# Reading a binder interface, one substitution at a time

The target is a SfiI-subtelomeric related protein family member from Theileria, possibly one domain of it: MVVIGLFVKAELENASEVKVGPDHVWSLNLKESDGFEKRDNVTLSATELADTGNSRNSVNLCVNFKESRRKATITLRNVKDVTRDFFPYNNDYSCLVAFDCRGVDIMSWNPNGGYSVVCDSGNVIDDVTFEDGSWVGYDEKSGNCVSVLNLEYELKVIP

The first baseline is a 68-residue minibinder: QELTFEGFAFSDDSDQGRRFRRLIRSFLRQFSAEELQEMSQNGVLDRMRESLYERLARAEKAEEEEEQ

Here is the predicted structure of the unmutated complex.
């Protein structure tokens, strides 16, 4: 059992933060922990449960690897004093989500879309999608362009 | 559209030049032709291009200094 935090930062202009909602869909590239199988663009969400065949334990993702005797799983976690659902305008990483992983390793994250950008004006732009870690939009309230550039992330074990 | 500004050293084939054009294209896809014409007339597009150009140029200089 390993809990992995997804730490994210980016350069914001004319915006105060980037937010994820409670039903945000995370896209991950996965690898079998003690094997060779890979699964790319695997999606999971905190509001969706996967059936493990065990009614006592609910997880968000369940994967069968061909050589494994047990199902591999990921459960989304909020970790007190660590995770938050936004990253602000600054140059420090914010942990957006934690993954409780069993039998599977997260190799990389696909940011994709579904984000909200809170503009300095207070206007919120929904359905933001990142391309090459970047996005540019327009805030009709301020009359200014808004941007998120150079998205960077780290996957770190949370102690 | 290819975009160039004084002091911008990106060529069409450079990574930063491709990135600059991709961001502009991604922005333009969000709006209708009528909206884009209004933004052009009001100076919004020029301000957006200048801001992106400056930020990409600044990032390139920071990378060069780090390598030294």
């Amino acid at each position: 059992m390993v809990v992995i935090g997804l730490f994210v930062k980016a350069e914001l202009e004319n915006a105060s933060e980037v937010k994820v909602g409670p039903d945000h869909v995370w896209s991950l590239n996965l690898k079998e922990s003690d094997g060779f199988e890979k699964r790319d663009n695997v999606t999971l969400s905190a509001t969706e449960l996967a059936d493990t065949g065990n009614s006592r334990n609910s997880v968000n993702l369940c994967v069968n690897f061909k050589e494994s005797r047990r199902k591999a799983t990921i459960t989304l976690r909020n970790v007190k004093d660590v995770t938050r659902d936004f990253f602000p305008y600054n140059n420090d990483y914010s942990c957006l989500v934690a993954f409780d992983c069993r039998g599977v390793d997260i190799m990389s994250w696909n940011p994709n879309g579904g984000y909200s950008v809170v503009c300095d004006s207070g206007n919120v732009i929904d359905d933001v999608t990142f391309e090459d870690g970047s996005w540019v939009g327009y805030d009709e309230k301020s009359g200014n362009c808004v941007s998120v550039l150079n998205l960077e992330y780290e996957l770190k074990v949370i102690p | 559209q290819e975009l160039t500004f004084e002091g911008f050293a990106f060529s069409d084939d450079s990574d930063q030049g491709r990135r600059f054009r991709r961001l502009i294209r991604s922005f333009l896809r969000q709006f209708s032709a009528e909206e884009l014409q209004e933004m052009s007339q009001n100076g919004v597009l020029d301000r957006m291009r200048e801001s992106l150009y400056e930020r990409l140029a600044r990032a390139e200089k920071a990378e060069e200094e780090e390598e030294q």

Every structure and every binding effect described here is computed by a model; none has been measured in an experiment.

## Helices 2 and 4 at the target's polar edge

Problem: Predict the direction in which R19M with R55F shifts affinity for the target. In the binder's helix 2, R19 H-bonds to the target's S134 and N150. In helix 4, R55 forms a salt bridge with the target's E13, packs on E13 and L149, and H-bonds to S147 and the backbone of E11.

Solution: Downward; predicted affinity drops, and the baseline stays. The model cannot place either new side chain reliably, so there are no new contacts to read. Both substitutions remove a positive charge from a surface rich in acids, which may be the cost, though the pair doesn't show which one matters more.

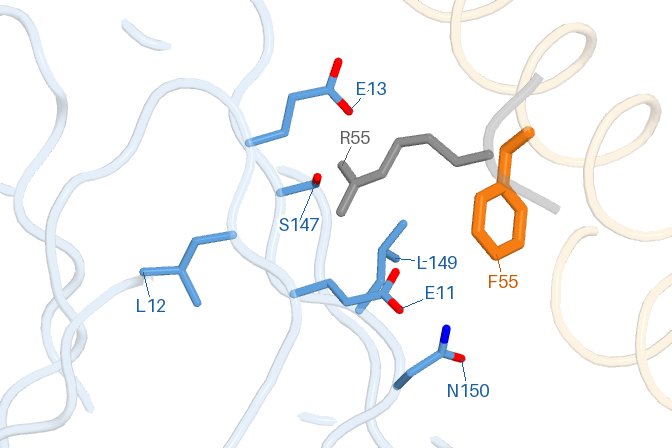
R55F beside the target's E11, E13 and L149, with the old side chain in gray, the new one in orange and the target in blue. Each close-up shows one of several predicted models, with close polar atoms joined by dashes; some don't hold up in repeat predictions, and the text doesn't count them.

Problem: Is the R19T, R55E candidate worse at binding than the baseline? The same two arginines are replaced, this time by a small polar residue and an acid.

Solution: Yes, it is predicted to be worse, and it is dropped. Again neither new side chain has a dependable position. E55 would put a negative charge where the target already has E11 and E13, so repulsion is a plausible reason, but T19 may contribute too.

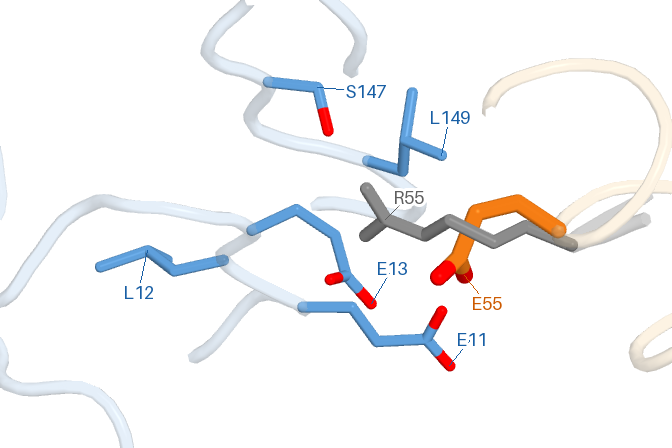
R55E beside the target's E11, E13, S147 and L149.

## F27 and its hydrophobic neighbors

Problem: Is F27Q expected to increase the affinity of the binder for the target? F27, in helix 2, packs on the target's V136, G137, Y138 and C145.

Solution: No; a large decrease is predicted, so F27 stays. The model finds no reliable position for Q27. As this is a single substitution, the loss belongs to it: a polar amide probably cannot replace an aromatic ring against this mostly nonpolar patch.

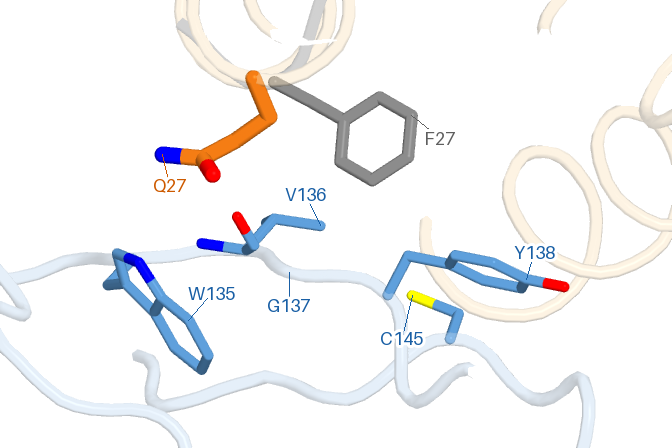
F27Q facing the target's V136, G137, Y138 and C145.

Problem: Tell me what L23Y with F27W does to affinity for the target. L23, one helical turn before F27, packs on the target's S134 and V136.

Solution: Lowers it, by a large predicted margin; the baseline is unchanged. Neither aromatic is placed with confidence. Both new side chains are bigger than the ones they replace, so crowding is possible, but the pair leaves open which is at fault.

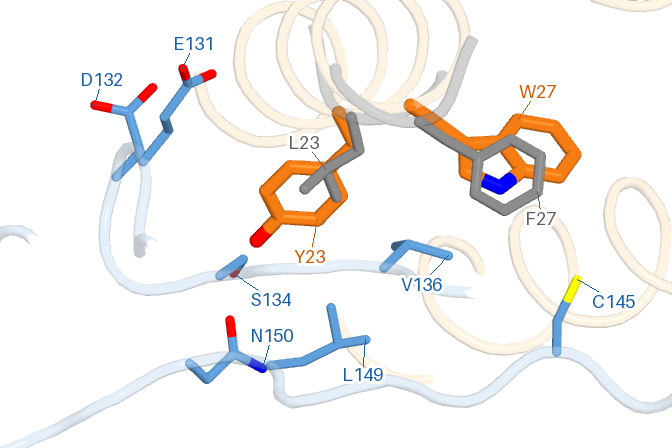
L23Y and F27W, laid onto the earlier design's pose, near the target's S134, V136 and C145.

Problem: I only have budget for variants that improve binding. Does F27R with L52A qualify? L52, in helix 4, packs on the target's V136 and L149.

Solution: It doesn't; predicted binding falls steeply, and neither substitution is kept. No trustworthy contacts can be read for R27 or A52. One change puts a charge at a greasy site and the other trims a hydrophobic side chain, so both may hurt.

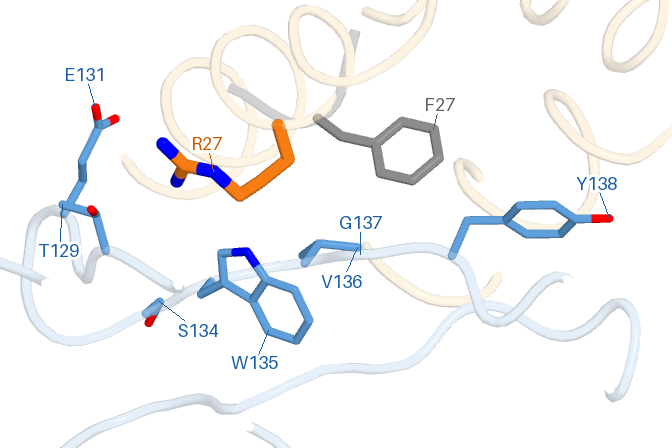
F27R, laid onto the earlier design's pose, near the target's V136, G137 and Y138.

## The middle of helix 4

Problem: Predict the direction in which S51G with A59S shifts affinity for the target. S51 H-bonds to the target's E13, while A59, further along helix 4, has no steady contact.

Solution: Upward; predicted affinity rises, and both substitutions join the baseline. G51 only grazes C145, and S59 touches nothing consistently. The changes are elsewhere: R55 now pairs with E11 as well as E13, R58 forms a salt bridge with E13, and S26 H-bonds to E131, while F27 loses C145 and M39 loses Y138. The extra charge pairing may explain the gain, but the two substitutions cannot be separated.

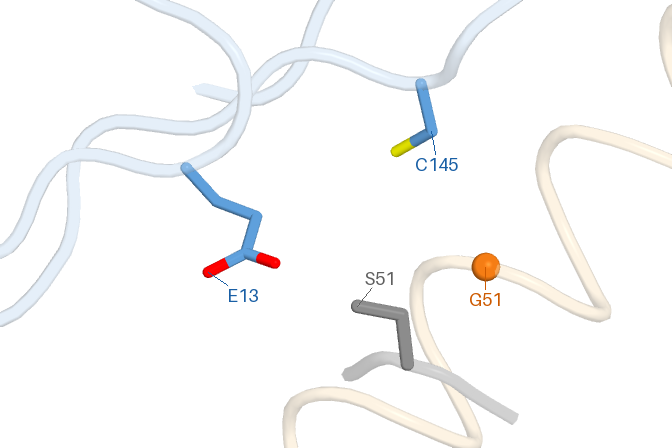
S51G near the target's E13 and C145.

Problem: Is the V44L candidate worse at binding than the baseline? V44, at the start of helix 4, packs on the target's Y138.

Solution: Yes, predicted worse, so V44 remains. L44 keeps Y138 and adds C145, and F27 and M39 regain packing on C145 and Y138, but L52 loses V136. On balance these contacts don't explain the drop.

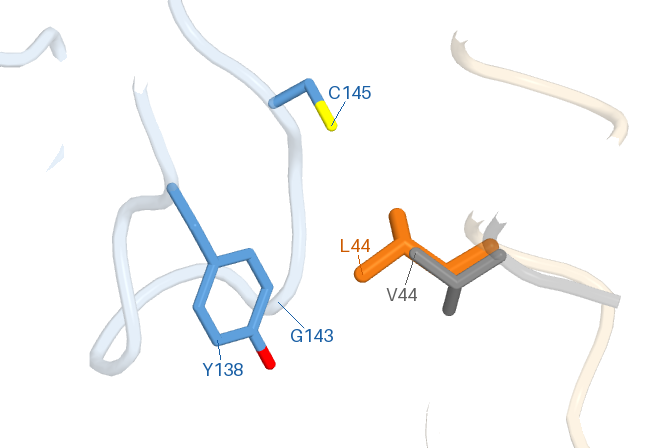
V44L near the target's Y138, G143 and C145, with the old binder laid onto the new pose.

Problem: Is M48Y with R55K expected to increase the affinity of the binder for the target? M48 packs on the target's V136 and C145. R55 forms salt bridges with E11 and E13 and packs on E13 and L149.

Solution: No; a large decrease is predicted, and the baseline holds. Neither new side chain has a reliable pose. K55 keeps the positive charge, so charge alone doesn't account for the result; the bulkier, more polar Y48 may be part of it.

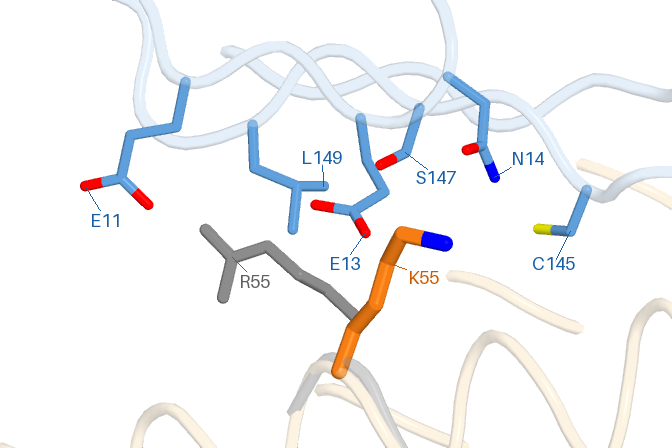
R55K, laid onto the earlier design's pose, near the target's E11, E13 and L149.

## Acidic neighbors: E131 and E13

Problem: Tell me what S26D with L56E does to affinity for the target. S26, in helix 2, H-bonds to the target's E131; L56, in helix 4, makes only slight contact with L149.

Solution: Lowers it, with a large predicted loss, so both originals stay. The model is unsure where either acid goes. D26 would set a negative charge near E131, and E56 would bring one toward a hydrophobic residue; either could be responsible.

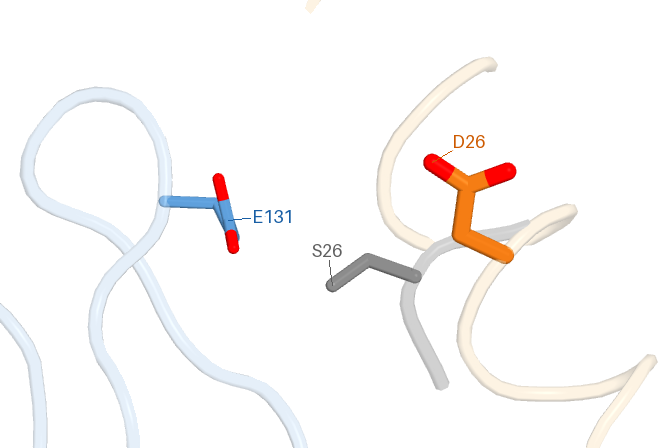
S26D beside the target's E131.

Problem: I only have budget for variants that improve binding. Does L23M with R58L qualify? L23 packs on the target's V136, and R58 forms a salt bridge with E13.

Solution: It doesn't; predicted binding goes down, and the candidate is discarded. M23 actually reaches more of the target, packing on S134, V136 and L149, but L58 has no steady contact and S26 loses its H-bond to E131. The lost polar and charged contacts may outweigh the added packing.

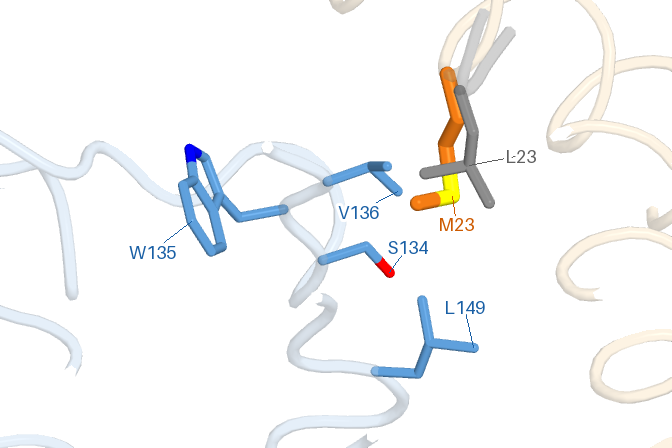
L23M near the target's S134, V136 and L149.

Problem: Predict the direction in which R29Y with R58G shifts affinity for the target. R29, in helix 2, forms a salt bridge with the target's E131, and R58 forms one with E13.

Solution: Downward; predicted affinity drops, and both arginines stay. Y29 and G58 hold no steady contact. F27, F31 and M39 gain packing on C145 or Y138, while L23 loses V136 and S26 loses E131. Giving up two positive charges opposite acids is a likely cause, shared between the two sites.

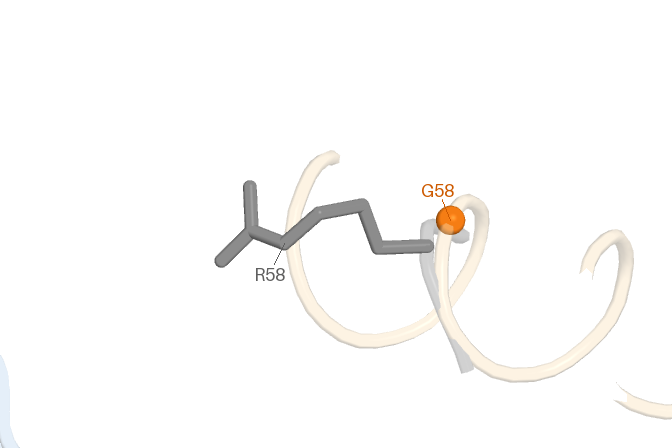
R58G, with the old binder laid onto the new pose and no target residue close enough to be drawn.

## Helix 2 beside W135

Problem: Is the Q30R candidate worse at binding than the baseline? Q30 H-bonds to the backbone of the target's V136.

Solution: No, it's predicted to be much better, and R30 enters the baseline. R30 keeps the H-bond to V136's backbone and also packs on W135. The longer side chain probably gains by covering that aromatic surface without giving up the polar contact.

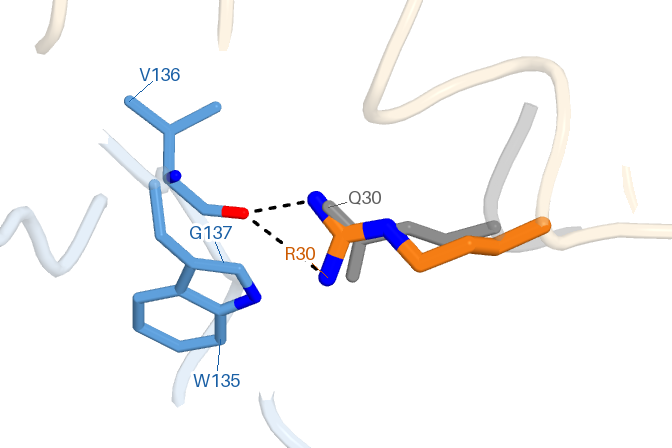
Q30R near the target's W135, V136 and G137.

## The far end of helix 4

Problem: Is R55A with A62R expected to increase the affinity of the binder for the target? R55 forms salt bridges with the target's E11 and E13 and packs on E13 and L149; A62, two turns later, has no steady contact.

Solution: Yes, an increase is predicted, and both substitutions are carried forward. A55 still packs on E13, while R62 packs on E11 and forms salt bridges with E11 and E13. R47, L56 and S59 also gain contacts, with G143's backbone, L149 and E11, though L23 loses V136. The positive charge seems to have moved rather than vanished, which may be why A55 is tolerated here.

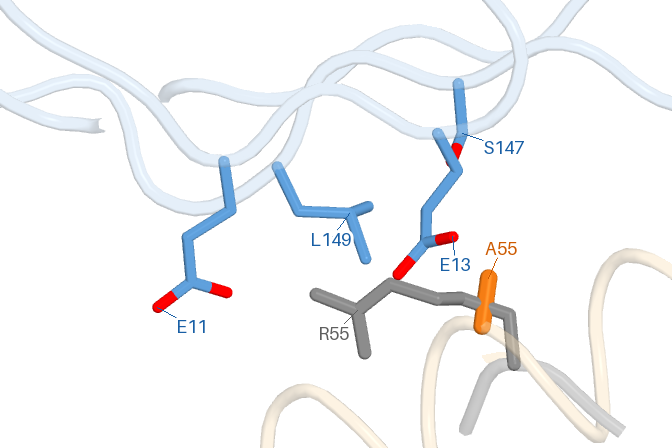
R55A near the target's E11, E13, S147 and L149.

Problem: Tell me what F27L with E63A does to affinity for the target. F27 packs on the target's V136, G137 and Y138. E63 H-bonds to N150 but sits close to E11, a like charge.

Solution: Lowers it, by prediction, so the baseline stands. L27 keeps V136 and G137 but not Y138, and A63 touches nothing steadily. L23 and F31 gain packing; S26 loses E131 and M48 loses V136 and G137. The missing aromatic ring is a plausible reason, but E63A is not ruled out.

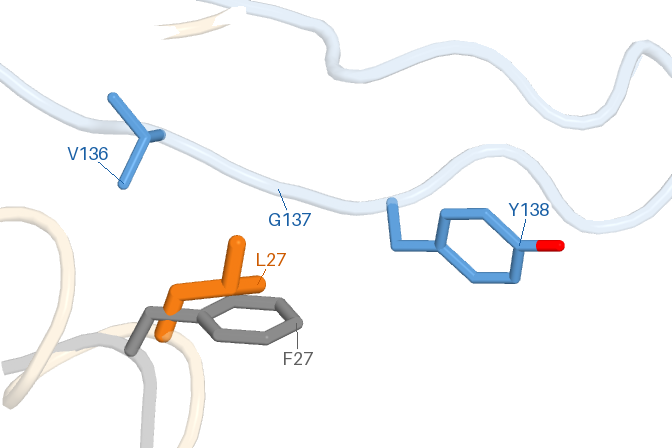
F27L near the target's V136, G137 and Y138.

Problem: I only have budget for variants that improve binding. Does Q16L with R19K qualify? Q16 has no steady contact, and R19 H-bonds to the target's S134 and N150.

Solution: It doesn't; predicted binding is about flat, and the baseline is kept. L16 still touches nothing steadily, and K19 only grazes N150. K19 preserves the positive charge, which may soften the loss of the H-bonds.

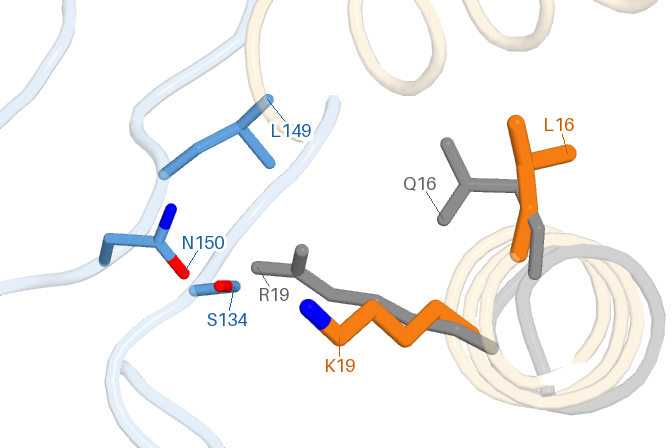
R19K and Q16L near the target's S134, L149 and N150.

Problem: Predict the direction in which E63Y shifts affinity for the target. E63 is the residue that H-bonds to N150 while lying near E11.

Solution: Neither direction; predicted affinity is about unchanged, and E63 stays. Y63 has no steady contact. Losing an H-bond and relieving a like-charge clash may roughly cancel.

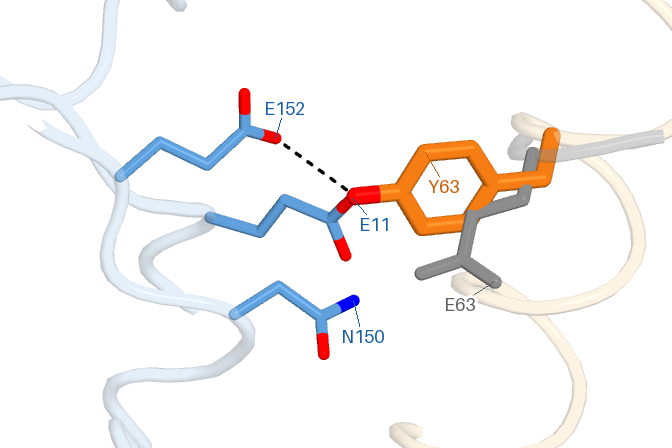
E63Y near the target's E11, N150 and E152.

## Positions 30 and 56 together

Problem: Is the R30K, L56V candidate worse at binding than the baseline? R30 packs on the target's W135 and H-bonds to V136's backbone; L56 packs on L149.

Solution: Yes, far worse by prediction, so neither substitution is kept. K30 holds the backbone H-bond but loses W135, and V56 only skims L149. Reduced packing at both sites may explain the drop, in shares the pair cannot reveal.

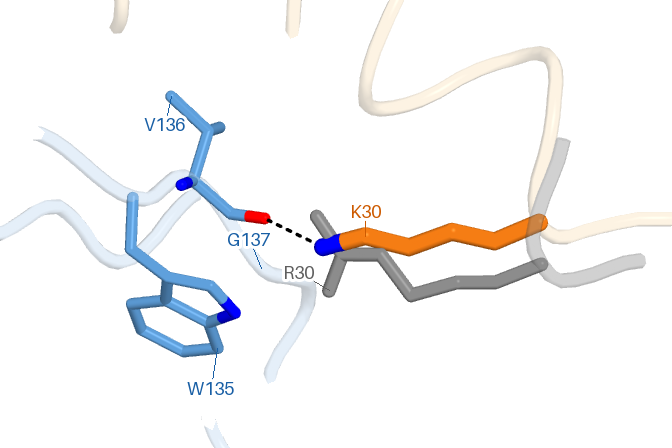
R30K near the target's W135, V136 and G137.

## The best design and what the target wants

The overall best carries S51G, A59S, Q30R, R55A and A62R, and is predicted to bind far better than the start: QELTFEGFAFSDDSDQGRRFRRLIRSFLRRFSAEELQEMSQNGVLDRMREGLYEALARSEKREEEEEQ

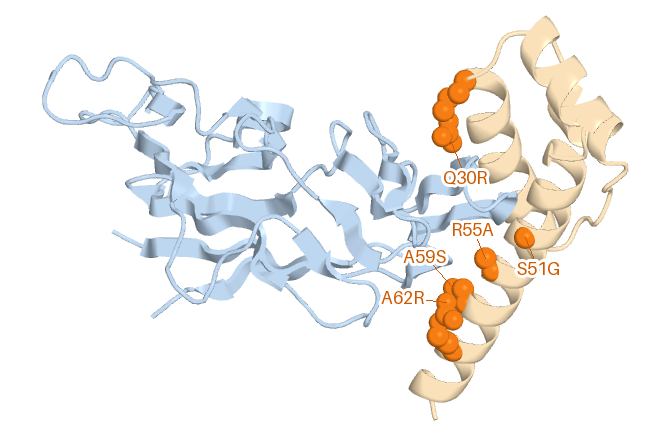
The whole final complex, with the target pale blue, the binder pale orange and the side chains that differ from the start as orange spheres.

The predictions favor a binder that meets this target's hydrophobic strip with nonpolar side chains and its acidic edge with positive ones. At position 27, keep F, packed on V136, G137 and Y138: Q alone is costly, and W, R and L all fall short in pairs. V suits position 44 better than L, for reasons the contacts don't show. Leucines at 23, 52 and 56 and M at 48 appear to support the same surface, though they were changed only in combination.

At position 30, R is the clearest gain, joining W135 packing to an H-bond with V136's backbone. E11 and E13 favor positive charge from helix 4, here through R58 and R62; A at 55 is predicted to work alongside R62, while F, E and K there all came in losing pairs. Position 19 seems to want a basic residue, and position 63 tolerates Y. Avoid polar or charged replacements at 27, and be wary of new acids near E11, E13 or E131, a caution that rests on paired substitutions.